Interviewer: The target is an acyl carrier protein from Sphingomonas: MTKEEFLRSVGEVIEAEQPLEPGRDLADYPTWDSLGILSLIDLFEELGIAVDLEALSALKTTDELVALAGSAIDG

The starting binder is an antibody Fv: VH: EVQLVESGGGLVQPGGSLRLSCAASGFSVKDSVMHWVRQAPGKGLEWVAVIAPKQNFTAYADSVKGRFTISADTSKNTAYLQMNSLRAEDTAVYYCARIERVGGELFVYWGQGTLVTVSS VL: DIQMTQSPSSLSASVGDRVTITCRASQDINVSLAWYQQKPGKAPKLLIYSASSLASGVPSRFSGSGSGTDFTLTISSLQPEDFATYYCQQYLPFPITFGQGTKVEIK

In silico complex, binder last:
């Protein structure tokens, strides 16, 4: 899947009010919280991404989120 | 109608064990995020644990980690809190709660609570 | 773990007063903050989520503001049914944590 498809899927799962875009601060997305991150577990498991909730909670940007998913996106 | 009913509270000696139940109706525990929150007499709220059965995920407060286990039986639509190695500071009313986000809006449903008293 | 500190611990006010309660997080939690109301012998009730969003069925005299580490719950015109204890709660990282509570008493 592409970076854009990945970010769209994340946005749908966390019910973001606006599309997740590259180069953005995750603080721009109010639903990026423990409940939203928890909702992502199914998506990440489908993509083969190892889930570490502490690491996800520490992310600051959508670029960091894409990098965390890196090899799964290139697949 | 969403309902949560806790049961299983009572008096137990220090070092003992107790299992709390949260029977759910009006929604499926399998697809939900379920929490336990406790409140010691005259004190504030303390989060205890979460289970998300669909995501196969659990997490615990540091104060109970290693002693308490949250679980769910989706065929009985019930969440559980197994409490082992109980201590006096575990004395509290224990609430189960369901938290969900629908269309960006947050909804939280609570049971009435069940009292656990740990005393020699 | 993120510590949530509420102020004041208690207050007394008259019906019709504007009441303000503050909550400080030990780390930046963005807007992942909820406010709950709890009356004696009852389970808590959600008032505000995402720092400023009013929960369904909650009277519009309740409002929330803030982001990052400093948050405020305001009751614009205190009513007799608002006599309760109020808790803030962060939900960005696990473990979820609550403030110690603010008891609001009606004169």

Where do they meet?

Designer: Around the target's Asp33 and Ser34, the hydrophobic helix residues Leu35, Leu38, Ile41 and Leu53, and the acidic Glu15 and Asp42. Antibody residues carry HC or LC, for heavy or light chain, and are numbered sequentially along each; unlabelled residues are the target's. All structures and binding changes here are computed, with no measurement to confirm them.

Interviewer: What does LC Phe94Trp, in CDR-L3, do?

Designer: Predicted binding is stronger. The larger ring still rests on Ser34 but leaves Leu38, which HC Gln55 picks up. That exchange doesn't clearly explain the gain. This becomes the baseline, the best design so far.

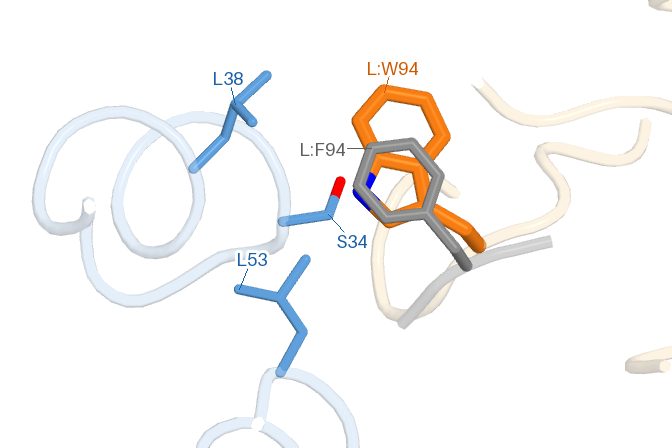
LC Phe94Trp near Ser34, Leu38 and Leu53, with the old side chain gray, the new one orange and target residues blue. Dashes in these pictures mark polar contacts in a single prediction; the description keeps to bonds found in a majority of the models.

Interviewer: And HC Val102Phe with LC Ser32Ile and LC Ser50Gln?

Designer: Predicted affinity decreases sharply. The old residues graze Glu15, Trp32, Asp33 and Pro30; their larger replacements make no lasting contact. The pose shifts, and the backbone of HC Gly103 and HC Gly104 loses its hydrogen bonds to Glu15. Added bulk may be responsible, but no single edit can be blamed.

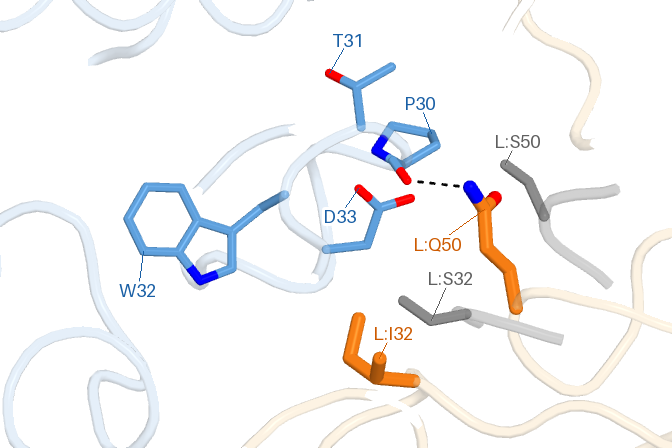
LC Ser32Ile and LC Ser50Gln near Pro30, Thr31, Trp32 and Asp33.

Interviewer: What about HC Ala52Ser, HC Gly103Arg and LC Trp94Phe?

Designer: That is a much poorer predicted binder. HC 52 loses Leu38, while LC 94 keeps Ser34. Arginine might seem a partner for Glu15, yet it finds no stable contact, and the backbone bonds from CDR-H3 to that glutamate disappear.

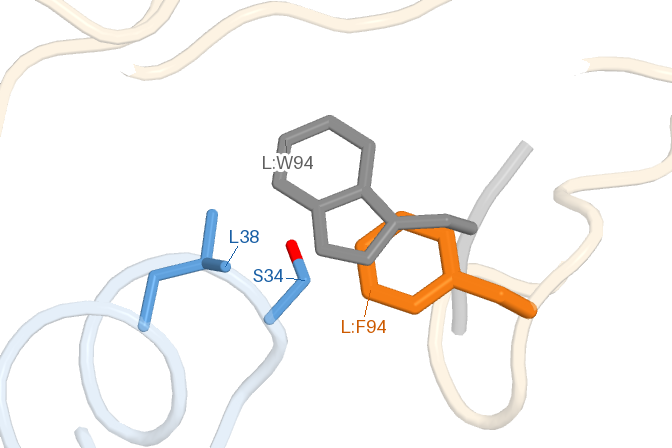
LC Trp94Phe beside Ser34 and Leu38.

Interviewer: How does LC Leu92Gly fare?

Designer: The modelled interaction gets stronger. Leucine leans on Asp33, whereas glycine hydrogen-bonds through its backbone to Ser34. Removing the side chain probably lets CDR-L3 settle closer. HC Phe57 gains Ile41 and Val51, though some heavy-chain packing on Leu35 and Leu38 goes. The glycine joins the baseline.

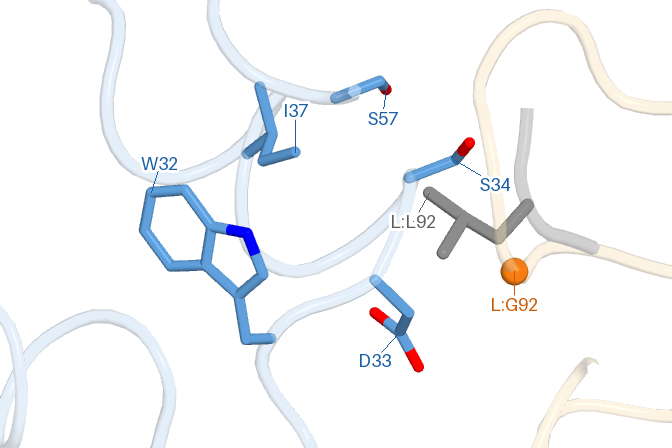
LC Leu92Gly with Trp32, Asp33, Ser34, Ile37 and Ser57.

Interviewer: And LC Gly92Tyr at the same spot?

Designer: It is expected to hurt badly. The ring lies against Trp32 and Asp33, but only part of the bonding to Ser34 survives, and LC Trp94 loses its backbone bond to Ser57. With both leucine and tyrosine behind glycine, bulk seems unwelcome here.

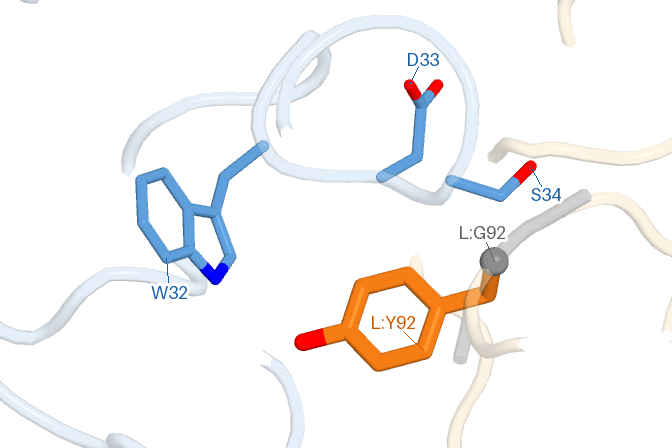
LC Gly92Tyr beside Trp32, Asp33 and Ser34.

Interviewer: What happens next door with LC Pro93Asp?

Designer: Predicted binding is about the same. Proline's backbone bond to Ser34 gives way to an aspartate bond to Ser57, while LC Trp94 loses its own to Ser57. It looks like an even trade, and proline stays.

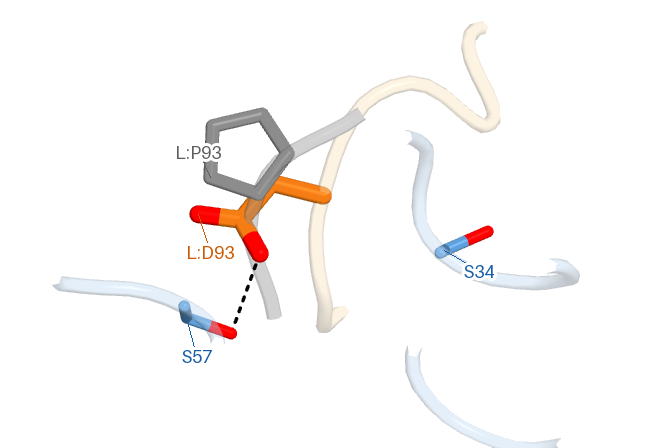
LC Pro93Asp with Ser34 and Ser57.

Interviewer: How about LC Ser32Arg, in CDR-L1?

Designer: Predicted binding is far weaker. Serine hydrogen-bonds to Asp33. Arginine still touches that aspartate but bonds instead to the backbone of Leu26, Tyr29, Pro30 and Trp32, and HC Gly104 lets go of Glu15. Accommodating the long side chain may disturb the wider fit.

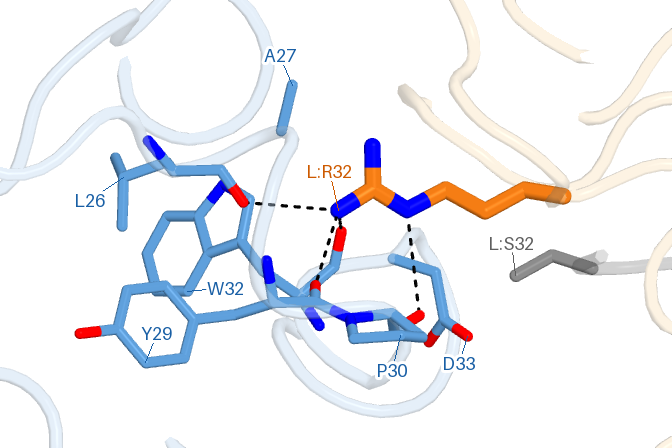
LC Ser32Arg among Leu26, Ala27, Tyr29, Pro30, Trp32 and Asp33.

Interviewer: What comes of LC Ile29Val with LC Ile96Val?

Designer: Predicted affinity increases, and both enter the baseline. Before and after, LC 29 has no persistent target contact and LC 96 only brushes Ser34. LC Trp94 gains a hydrogen bond to the Ser34 backbone, so the trimming may act indirectly, through loop positioning.

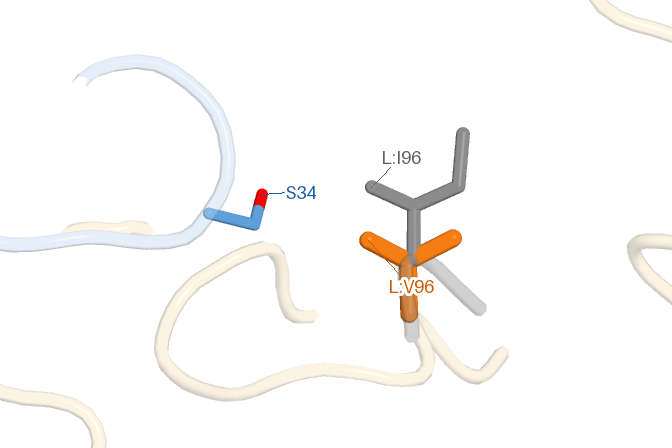
LC Ile96Val beside Ser34.

Interviewer: And HC Ser32Ala with HC Val102Ser?

Designer: The modelled interaction gets much weaker. HC 32 stays clear of the target, and HC 102 loses a faint touch on Glu15. HC Phe57 slips off Val51 and LC Asn30 off Pro30, but these changes hardly explain so large a drop.

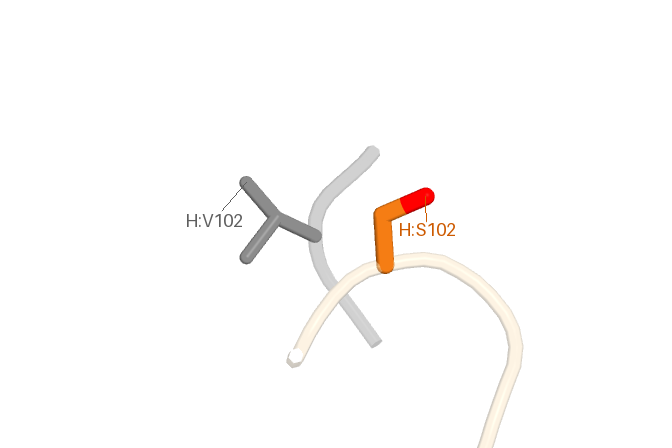
HC Val102Ser, with the old binder laid onto the new pose and no target residue close enough to draw.

Interviewer: What if HC Ser32Ala comes with LC Trp94Phe?

Designer: Predicted affinity is essentially unchanged. The alanine again touches nothing. Phenylalanine gives up Ile37, Leu38 and tryptophan's bond to the Ser34 backbone, but keeps its packing on Ser34 and Leu53 and the backbone bond to Ser57. Those may be enough. The baseline stands.

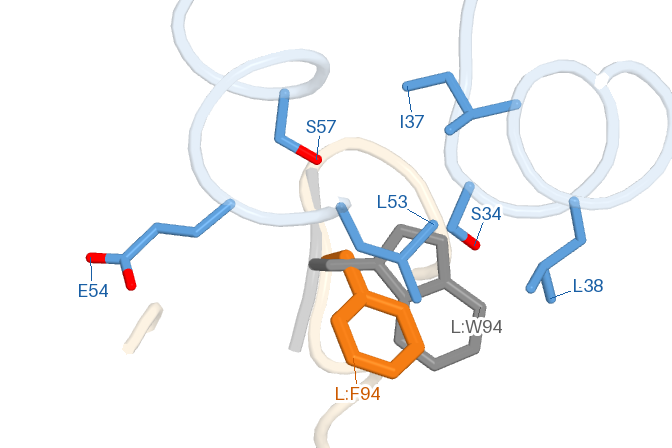
LC Trp94Phe with Ser34, Ile37, Leu38, Leu53, Glu54 and Ser57.

Interviewer: What about HC Ile99Tyr, HC Gly103Pro and LC Val96His?

Designer: Together they are expected to hurt. Tyrosine presses more fully on Leu35 and histidine bonds to Ser34, but proline, lacking a backbone NH, merely touches Glu15 where glycine hydrogen-bonds. HC Phe57 also loses Ile41 and Val51. Which edit costs most is unresolved.

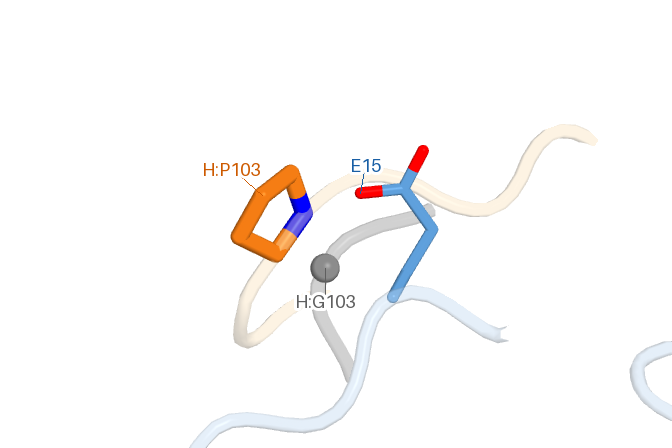
HC Gly103Pro beside Glu15, with the old binder laid onto the new pose.

Interviewer: How does HC Gln55Phe do, in CDR-H2?

Designer: Predicted binding is weaker. Both side chains lie against Ile41 and Asp42, so the contacts alone don't explain it. A nonpolar ring plausibly makes a worse neighbour for aspartate than an amide does.

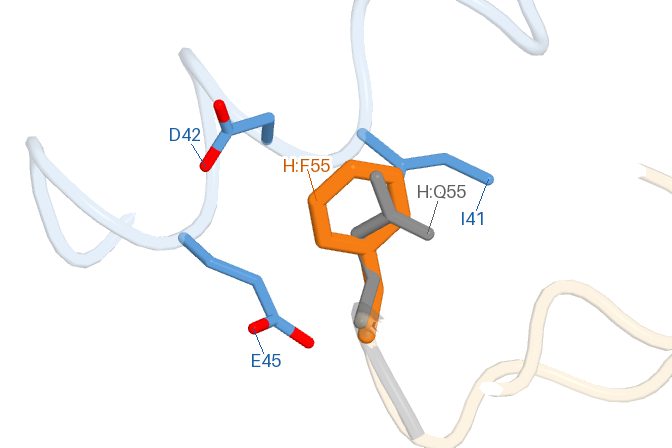
HC Gln55Phe facing Ile41, Asp42 and Glu45.

Interviewer: And HC Phe57Ala, in the same loop?

Designer: Predicted affinity decreases. The ring spans Leu38, Ile41, Val51 and Leu53, while alanine reaches only Leu53. Neighbours take up Leu38 and HC Lys65 gains a salt bridge to Glu54, but HC Gly103 loses its bond to Glu15. The hydrophobic patch apparently needs the larger cover.

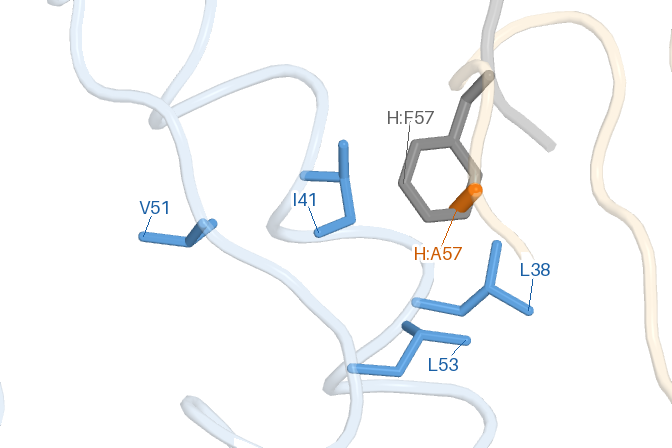
HC Phe57Ala with Leu38, Ile41, Val51 and Leu53.

Interviewer: What do HC Gln55Asn, HC Val102Ser and LC Trp94Phe do together?

Designer: They make a better predicted binder, the new baseline. Asparagine keeps Ile41 and adds hydrogen bonds to Asp42 and Glu45, while HC Lys54 forms a salt bridge with Asp42. HC 102 still skims Glu15. LC Phe94 sheds Ile37 and Leu38 but holds Leu53, its backbone bonding to Ser34 and Ser57. The polar network is a plausible cause, though no edit is isolated. Since HC Val102Ser also appears in a much weaker design, its effect may depend on context.

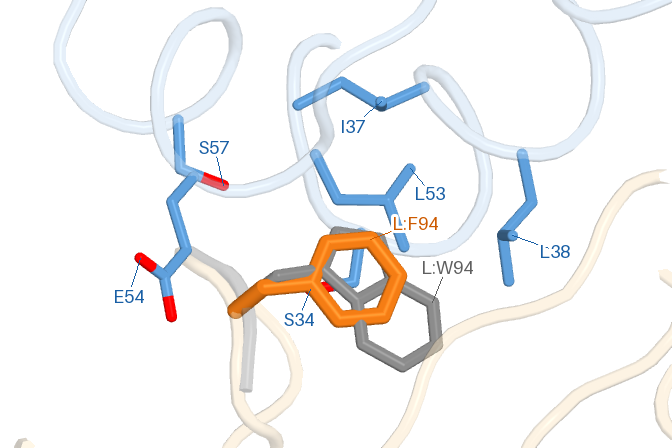
LC Trp94Phe among Ser34, Ile37, Leu38, Leu53, Glu54 and Ser57.

Interviewer: What does LC Val96Ser change?

Designer: Predicted binding holds roughly level. Valine's marginal contact with Ser34 vanishes, apparently at little cost, and serine adds nothing. Valine stays.

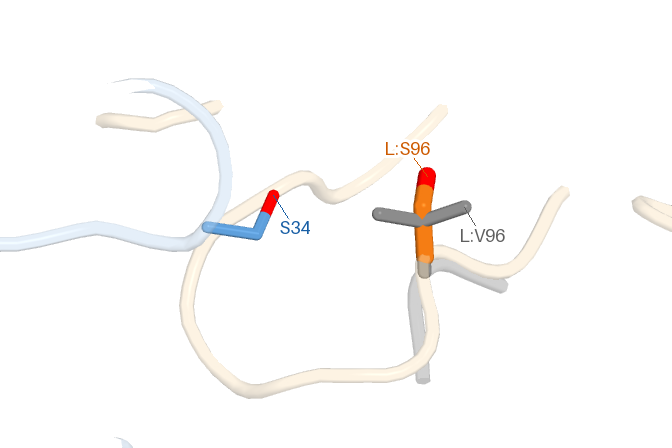
LC Val96Ser near Ser34.

Interviewer: And HC Val50Trp with LC Phe94Tyr?

Designer: The modelled interaction gets far weaker. Tryptophan packs against Leu38, Ile41 and Leu53, where valine hardly reaches. However, tyrosine, touching Leu53 and Glu54, lacks the backbone bonds to Ser34 and Ser57. HC Asn55 loses its bond to Asp42, and HC Arg101 leaves Thr31. The extra bulk may pry the polar contacts apart.

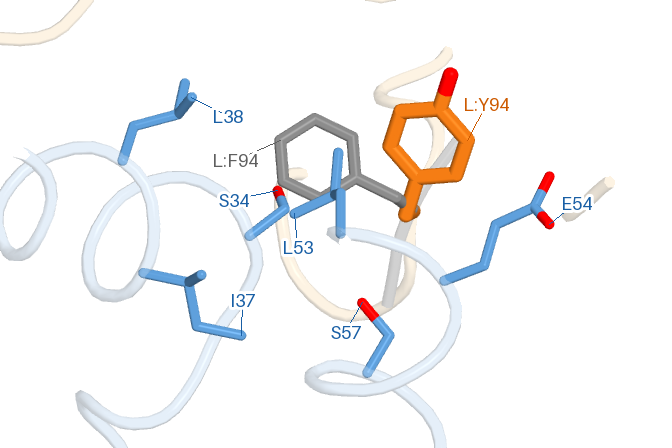
LC Phe94Tyr with Ser34, Ile37, Leu38, Leu53, Glu54 and Ser57.

Interviewer: How about LC Val31Thr, in CDR-L1?

Designer: It is expected neither to help nor to hurt. These similarly shaped residues both just graze Pro30, so the baseline keeps valine.

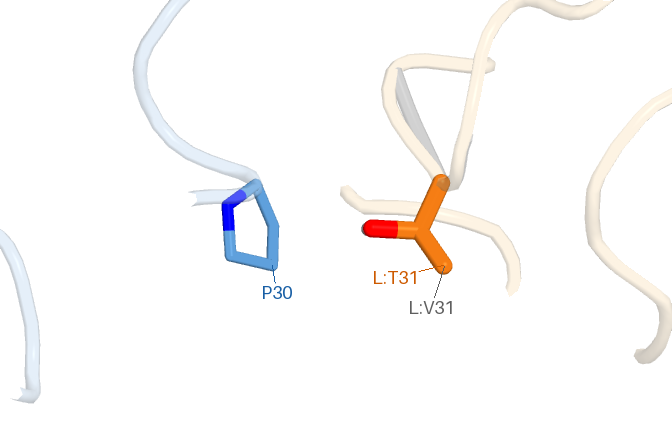
LC Val31Thr near Pro30.

Interviewer: And LC Phe94Leu?

Designer: That is a poorer predicted binder. Leucine touches Ser34 and Leu53, but the backbone bonds to Ser34 and Ser57 are gone. An aromatic ring may hold this loop in place better.

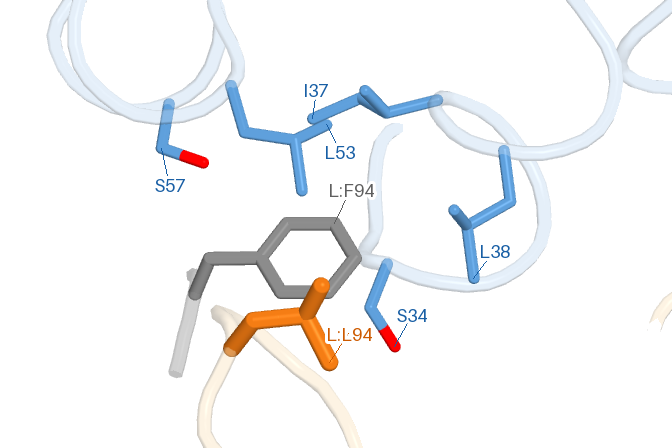
LC Phe94Leu with Ser34, Ile37, Leu38, Leu53 and Ser57.

Interviewer: Which design comes out best overall?

Designer: The one carrying HC Gln55Asn, HC Val102Ser, LC Ile29Val, LC Leu92Gly and LC Ile96Val, with LC 94 back at phenylalanine. Its predicted binding is far stronger than the start's, and its modelled interface is confident.

Its sequence is: VH: EVQLVESGGGLVQPGGSLRLSCAASGFSVKDSVMHWVRQAPGKGLEWVAVIAPKNNFTAYADSVKGRFTISADTSKNTAYLQMNSLRAEDTAVYYCARIERSGGELFVYWGQGTLVTVSS VL: DIQMTQSPSSLSASVGDRVTITCRASQDVNVSLAWYQQKPGKAPKLLIYSASSLASGVPSRFSGSGSGTDFTLTISSLQPEDFATYYCQQYGPFPVTFGQGTKVEIK

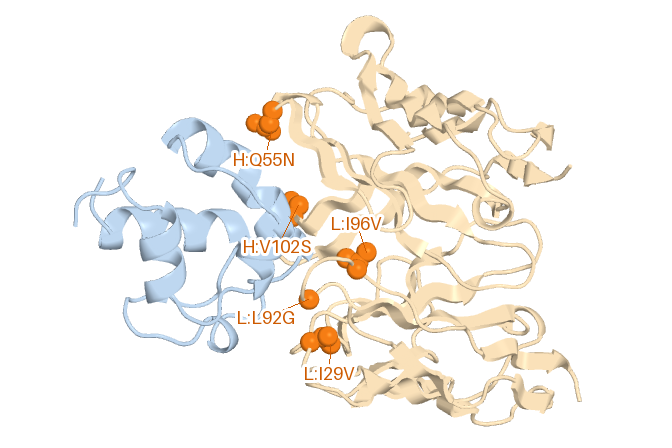
The whole final complex, target pale blue and binder pale orange, with side chains that differ from the start as orange spheres.

Interviewer: So what does this target want from a binder?

Designer: The predictions favor a CDR-L3 backbone close against Ser34, with glycine at LC 92 and phenylalanine or tryptophan at LC 94. Asp33 is met by the small LC Ser32 and a salt bridge from HC Arg101, and Glu15 by the backbone of HC Gly103 and HC Gly104. HC Ile99 and HC Leu106 cover Leu35, and the patch at Ile41, Val51 and Leu53 favors a large hydrophobic residue like HC Phe57. The acidic edge at Asp42 and Glu45 suits HC Lys54 and an amide at HC 55.

They disfavor bulk at LC 32 and LC 92, phenylalanine at HC 55, and leucine at LC 94. Replacing HC Gly103 also looks risky, though it only occurs alongside other edits. Extra contacts tend not to pay when they displace the existing hydrogen bonds.